Engineer: The target is a SnoaL-like domain protein from Roseovarius: MSDHDHLMDLFQRYEAALQSGDSGACAACYAEDAEYVASAMAPVRGRAAIRDLHDELFLVGVKKWSLHVRSITVSGWMAYSRQAVLSDGTGSDVMLVAVKGTDGVWLIQAEAEIPRR

The starting nanobody is: EVQLLESGGGLVQPGGSLRLSCAASGFTFSRAFMSWVRQAPGKGPEWVSGISSTGSIIYYADSVKGRFTISRDNSKNTLYLQMNSLRAEDTAVYYCAKLSVTGLFFEIDYRGQGTLVTVSS

Predicted starting complex, target first:
Amino acid sequence: MSDHDHLMDLFQRYEAALQSGDSGACAACYAEDAEYVASAMAPVRGRAAIRDLHDELFLVGVKKWSLHVRSITVSGWMAYSRQAVLSDGTGSDVMLVAVKGTDGVWLIQAEAEIPRR
Amino acid sequence: EVQLLESGGGLVQPGGSLRLSCAASGFTFSRAFMSWVRQAPGKGPEWVSGISSTGSIIYYADSVKGRFTISRDNSKNTLYLQMNSLRAEDTAVYYCAKLSVTGLFFEIDYRGQGTLVTVSS
Repeated sequence: MSDHDHLMDLFQRYEAALQSGDSGACAACYAEDAEYVASAMAPVRGRAAIRDLHDELFLVGVKKWSLHVRSITVSGWMAYSRQAVLSDGTGSDVMLVAVKGTDGVWLIQAEAEIPRR
Repeated sequence: EVQLLESGGGLVQPGGSLRLSCAASGFTFSRAFMSWVRQAPGKGPEWVSGISSTGSIIYYADSVKGRFTISRDNSKNTLYLQMNSLRAEDTAVYYCAKLSVTGLFFEIDYRGQGTLVTVSS
């Protein structure tokens, strides 16, 4: 499989984890030292904190998750992707960086909110 | 109509303490993620602390961890911020905020008018 195909598989696993409300499965899509950045919050660093963030999202009770990949650019062991994430009919765009480890596994390394206009 | 009314700000010397309160109405307080956000003069807003609807999950910005304590009383629809060991860089207008989810992110849905905290010798 190509790196693009592996990245699409990663993003599909993440969408499924969101849809099932499984914060552990969500966090497993992220690198151990990954960062999540949003304008309304302090940066969230590390897989454990990202898991806690997903617990908060599910506690609020939002449903009907969908993830739309708008672009993927692969450069060696790194990739970046612009995506739309929707929950309950509202969405935000994100810029996402993924990295391929020495084991050939792609994980999300960084994710940042792109503010809506 | 959502209303958030902050109180408890004032002038305090470095090393001092203040306790902020936020009276909430117009929504189901016990189901809302709440936070404190501050804005120093001439700077953008800075997230300070957040607390889940039941209080079971609590976050702090690194700059305040160990000095500030967020809490809530769902029977009184009130959010609190205990601020200890205050420093000059804590000088800001402090806002109580109700969050909602937009896509993957917690975003400010409503915030109050704020309460001014000034830390000065």

Analyst: All structures and binding outcomes here are computed predictions, not measurements.

Engineer: How does predicted affinity change on swapping the binder's valine 101 to isoleucine, in CDR3?

Analyst: It falls. Either side chain rests against the target's Leu57, Val60 and Val62, but binder Phe106 loses target Val60. The extra carbon may crowd this hydrophobic patch.

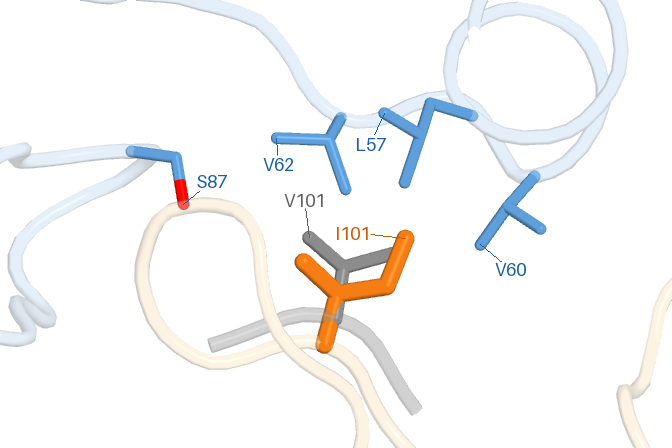
Valine 101 to isoleucine near target Leu57, Val60 and Val62, with the old side chain gray, the new orange and target residues blue. Throughout, dashed lines are the polar contacts of just the one model drawn; only those that persist from model to model count as bonds in the text.

Engineer: What's the verdict on phenylalanine 105 to tyrosine, also in CDR3?

Analyst: No real predicted change, so the starting design stays. The ring trades the target's Tyr36, Ala38, Val94 and Ala112 for Arg116. A new backbone hydrogen bond between binder Thr54 and target Glu56 may compensate.

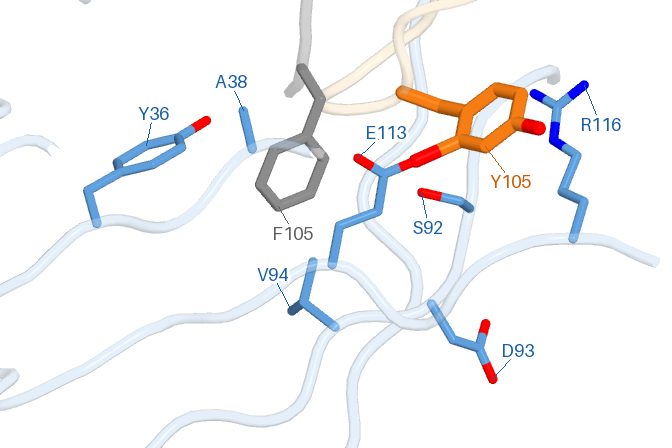
Phenylalanine 105 to tyrosine near target Tyr36, Val94 and Arg116.

Engineer: Does valine 101 to tyrosine, with glutamate 107 to histidine, damage the interface?

Analyst: Yes, binding likely suffers. His107 replaces a like-charge pairing with a hydrogen bond to target Glu113, while Tyr101 keeps valine's partners. Bulk at 101 may outweigh that relief, though neither swap is isolated.

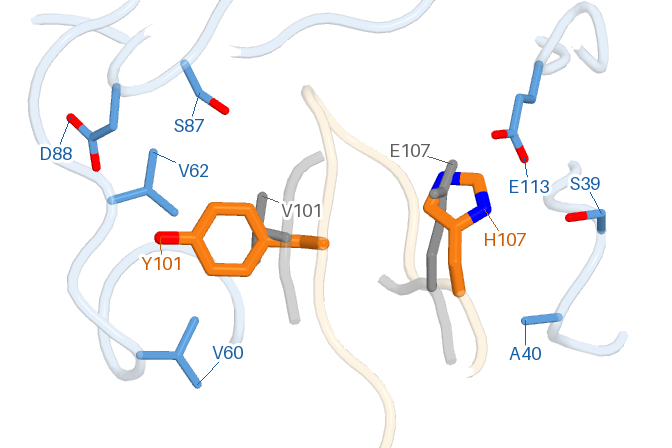
Valine 101 to tyrosine and glutamate 107 to histidine near target Val60, Val62 and Glu113.

Engineer: Does combining serine 53 to tryptophan and isoleucine 57 to tyrosine, in CDR2, with valine 101 to isoleucine beat the running best?

Analyst: No, predicted affinity is far poorer. Binder Ser53 originally grazes target Leu59, and binder Ile57 meets target Glu56. This bulkier candidate cannot be placed reliably, so no new contacts explain the loss.

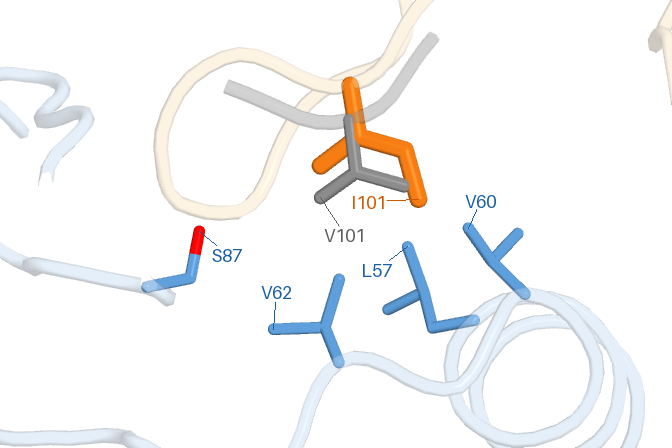
Valine 101 to isoleucine near target Leu57, Val60 and Val62.

Engineer: Is binding preserved with phenylalanine 106 to leucine, in CDR3?

Analyst: Preserved and improved, in the prediction, making this the running best. Phenylalanine touches the target's Met41, Leu53, Glu56, Leu57 and Val60; leucine keeps only Met41. However, binder Phe33 gains target Leu57 and Val60, and binder Thr54 gains a backbone hydrogen bond with target Glu56. A smaller hydrophobic residue may let neighboring loops settle against that helix.

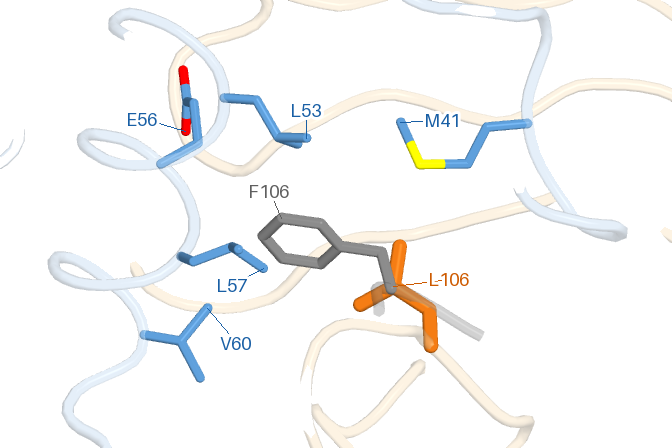
Phenylalanine 106 to leucine near target Met41, Leu53 and Leu57.

Engineer: Up, down or flat: binding after leucine 99 to tyrosine, threonine 102 to arginine and glutamate 107 to threonine, all in CDR3?

Analyst: Up, as modelled, and all three carry forward. Unlike leucine, Tyr99 lies against target Ala40 and hydrogen-bonds to its backbone. Arg102 gives up a backbone hydrogen bond with target Ser92, and Thr107 a salt bridge with target Arg116. The new ring contact may outweigh both, but the credit cannot be divided.

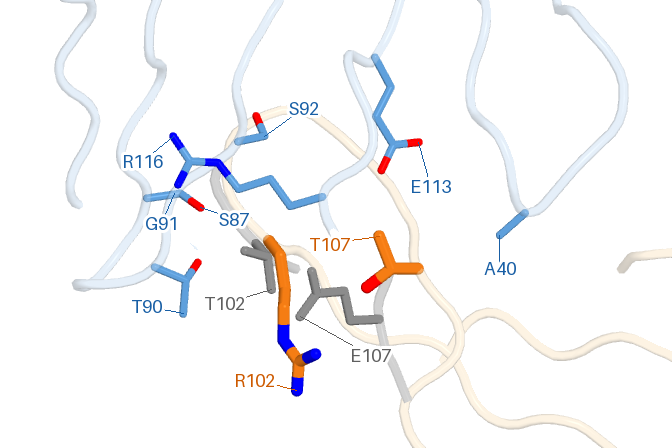
Threonine 102 to arginine and glutamate 107 to threonine near target Ser92, Glu113 and Arg116.

Engineer: What happens to predicted affinity with threonine 54 to serine, valine 101 to isoleucine and isoleucine 108 to leucine?

Analyst: It falls sharply. Binder Ser54 gains hydrogen bonds to target Glu56 as binder Ser53 loses one, and Ile101 adds target Val60. But Leu108 nearly lets go of target Ala40, and binder Leu106 loses its backbone hydrogen bond with target Tyr36, suggesting a poorly seated CDR3.

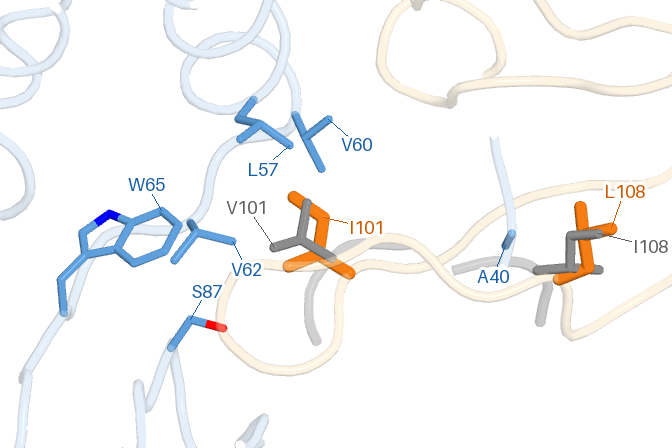
Valine 101 to isoleucine and isoleucine 108 to leucine near target Ala40, Leu57 and Val60.

Engineer: What's the verdict on serine 100 to alanine plus valine 101 to isoleucine?

Analyst: Unfavorable: weaker predicted binding. Position 100 has no stable partner either way, and 101 keeps target Leu57 and Val62. Binder Leu106 again loses its bond with target Tyr36, perhaps because the loop shifts.

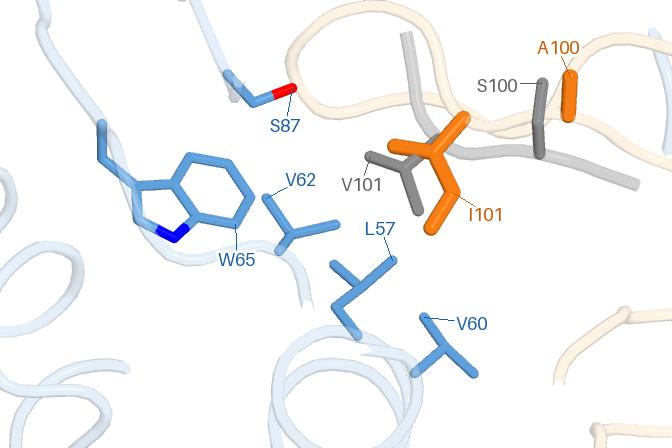
Serine 100 to alanine and valine 101 to isoleucine near target Leu57 and Val62.

Engineer: Does arginine 31 to lysine in CDR1, alongside serine 100 to alanine and valine 101 to isoleucine, harm the interface?

Analyst: Yes, binding is expected to suffer. Position 31 stays marginal, 100 stays unengaged, and Ile101 adds target Val60. These contacts don't explain the decline, though it echoes the lone isoleucine swap.

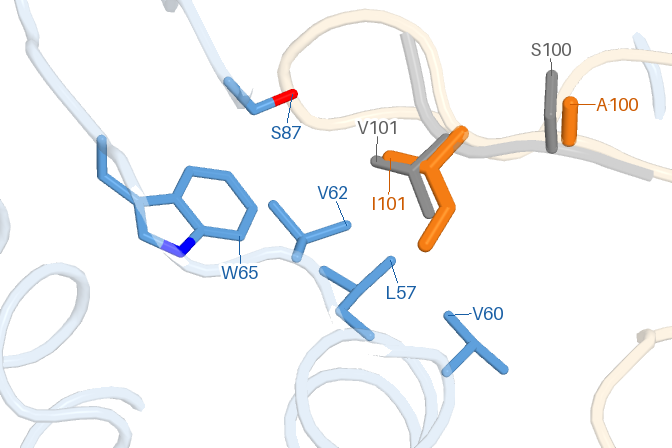
Serine 100 to alanine and valine 101 to isoleucine near target Leu57, Val60 and Val62.

Engineer: Do serine 56 to glycine, in CDR2, and tyrosine 99 to phenylalanine give better affinity than the running best?

Analyst: Yes, better predicted affinity, and both are kept. Phe99 still lies against target Ala40, so tyrosine's hydrogen bond seems dispensable. Position 56 has no lasting contact before or after, but glycine may relax CDR2, where Ser52 gains target Glu56 and Tyr59 gains target Val44. Either swap could be responsible.

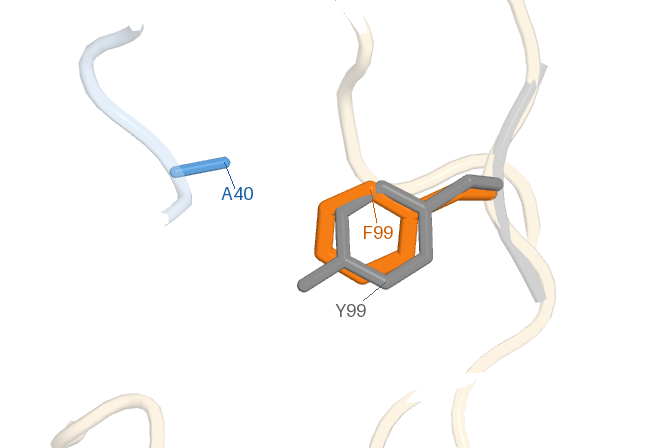
Tyrosine 99 to phenylalanine near target Ala40.

Engineer: Is binding preserved with serine 52 to arginine?

Analyst: No, it's predicted to weaken. Serine simply touches target Glu56; arginine forms salt bridges with the target's Asp55 and Glu56 and bonds to its Asp52 backbone. Yet binder Tyr59 loses target Met41, so the long side chain may displace CDR2 despite matching charges.

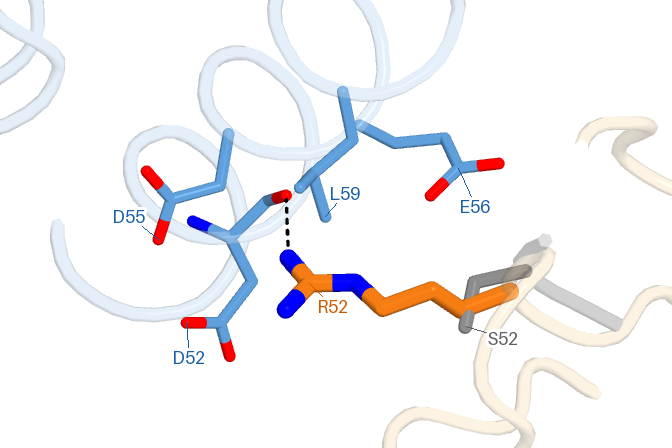
Serine 52 to arginine near target Asp52, Asp55 and Glu56.

Engineer: Up, down or flat after phenylalanine 99 to glutamate?

Analyst: Down, by prediction. Glutamate only brushes target Ala40, whose methyl group probably suits a ring better than a charge. Binder Phe105 also loses target Val37 and Glu111.

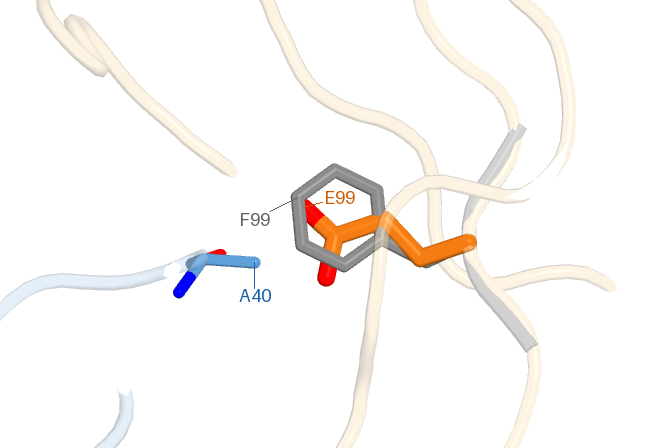
Phenylalanine 99 to glutamate near target Ala40.

Engineer: How does predicted affinity respond to phenylalanine 105 to tryptophan with leucine 106 to aspartate?

Analyst: It falls steeply, with no trustworthy placement. In the running best, Phe105 nestles among target strand residues including Tyr36, Val94 and Ala112, and Leu106 meets target Met41 and Leu57. Extra bulk and a charge plausibly suit these nonpolar surfaces poorly.

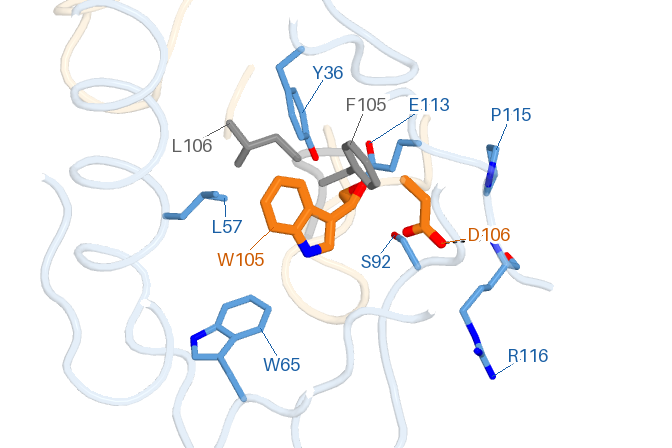
Phenylalanine 105 to tryptophan and leucine 106 to aspartate near target Tyr36, Leu57 and Glu113.

Engineer: Your verdict on leucine 104 to phenylalanine with phenylalanine 105 to isoleucine?

Analyst: Unfavorable: much weaker predicted binding. Leu104 normally fits against target Val85 and Glu111, beside the binder's Phe105. The new contacts are uncertain, but both swaps stay hydrophobic, suggesting that shape matters too.

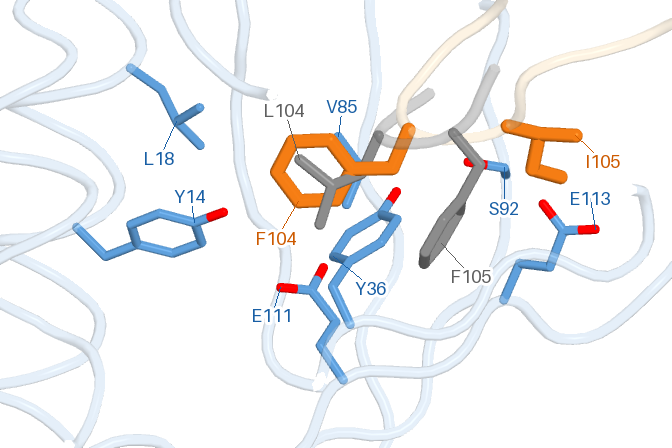
Leucine 104 to phenylalanine and phenylalanine 105 to isoleucine near target Tyr36, Val85 and Glu111.

Engineer: Does serine 53 to lysine damage the interface?

Analyst: Yes, predicted binding suffers badly. Serine holds target Glu56 through backbone and side-chain hydrogen bonds, whereas lysine finds no stable partner. Opposite charge apparently cannot replace that close polar fit.

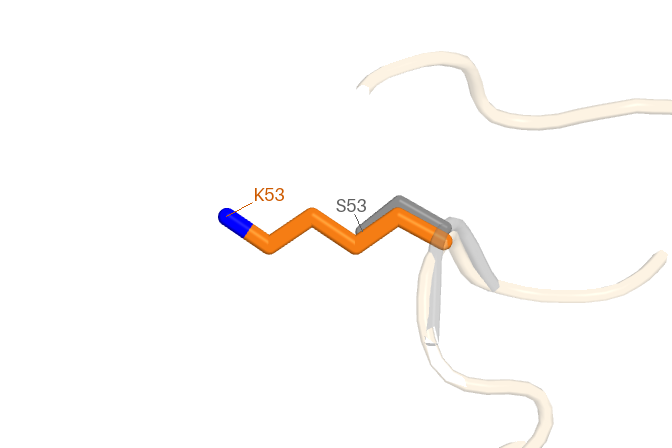
Serine 53 to lysine, with the old binder laid onto the new pose.

Engineer: Does glycine 103 to serine with phenylalanine 105 to valine improve on the running best?

Analyst: No, computed affinity is far poorer, and the binding position is unresolved. Gly103 makes backbone hydrogen bonds with target Ser87 and Thr90. A side chain there may distort the loop, while valine may underfill the ring's space.

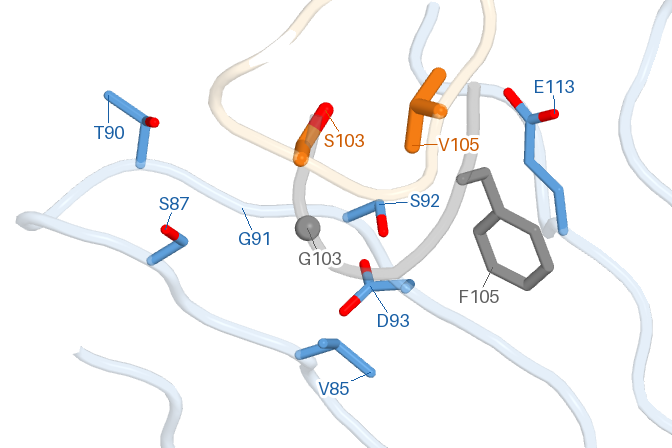
Glycine 103 to serine and phenylalanine 105 to valine near target Ser87, Thr90 and Ser92.

Engineer: Is binding preserved with serine 52 to glycine?

Analyst: Yes, essentially preserved in the prediction; the running best keeps serine. Glycine only skims target Glu56, but binder Ile57 picks up that contact, possibly compensating.

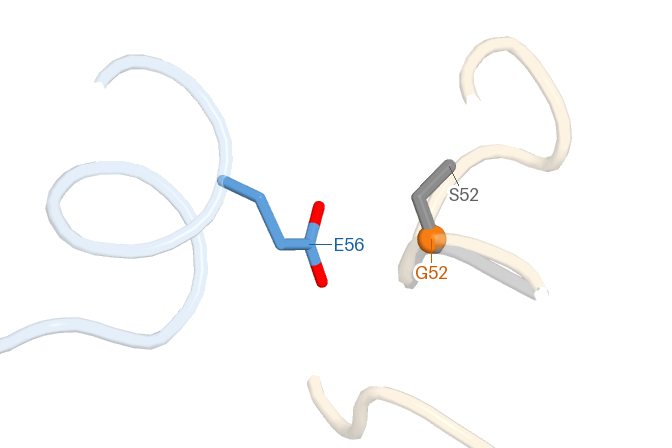
Serine 52 to glycine near target Glu56.

Engineer: Up, down or flat after alanine 32 to tyrosine, in CDR1, and arginine 102 to serine?

Analyst: Far down, as modelled. Position 32 remains peripheral, while 102 trades contact with target Thr90 for a hydrogen bond to target Gly91's backbone. Binder Phe105 loses target Val37 and Glu111, suggesting a shift that either swap could cause.

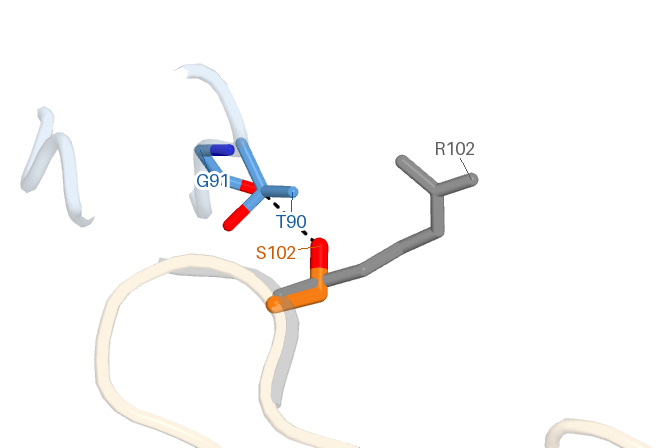
Arginine 102 to serine near target Thr90 and Gly91.

Engineer: Which candidate is best overall?

Analyst: The one carrying Gly56, Phe99, Arg102, Leu106 and Thr107, predicted to bind far better than the start: EVQLLESGGGLVQPGGSLRLSCAASGFTFSRAFMSWVRQAPGKGPEWVSGISSTGGIIYYADSVKGRFTISRDNSKNTLYLQMNSLRAEDTAVYYCAKFSVRGLFLTIDYRGQGTLVTVSS

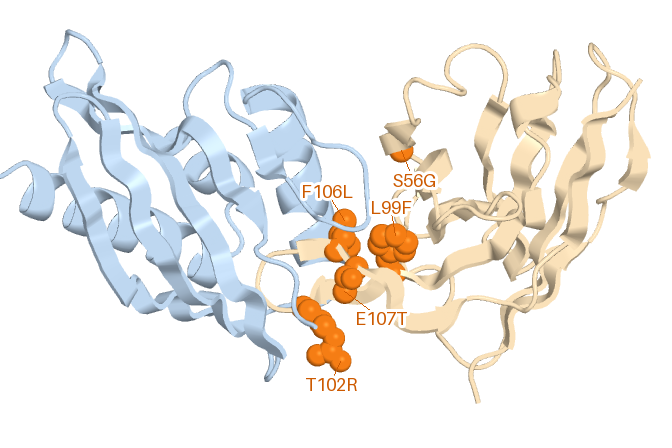
The final complex, with the target pale blue, the binder pale orange and changed side chains as orange spheres.

Engineer: What does this target want from a binder?

Analyst: The predictions favor a closely fitted CDR3. Binder Gly103, Leu104 and Leu106 make backbone hydrogen bonds with the target's strands, and Phe105 supplies broad aromatic contact, with tyrosine tolerated. They also favor valine at 101, leucine over phenylalanine at 106, and a ring at 99 against target Ala40. Nearby, binder Trp47 and Tyr59 cover the target's Met41 loop. Facing target Glu56, CDR2 does best with serine at 53 and a small residue at 52.

They disfavor enlarging 101, long positive side chains at 52 or 53, glutamate at 99, and reshaping 105 together with its neighbors. Added hydrogen bonds or salt bridges do not reliably improve predicted binding when the surrounding fit slips.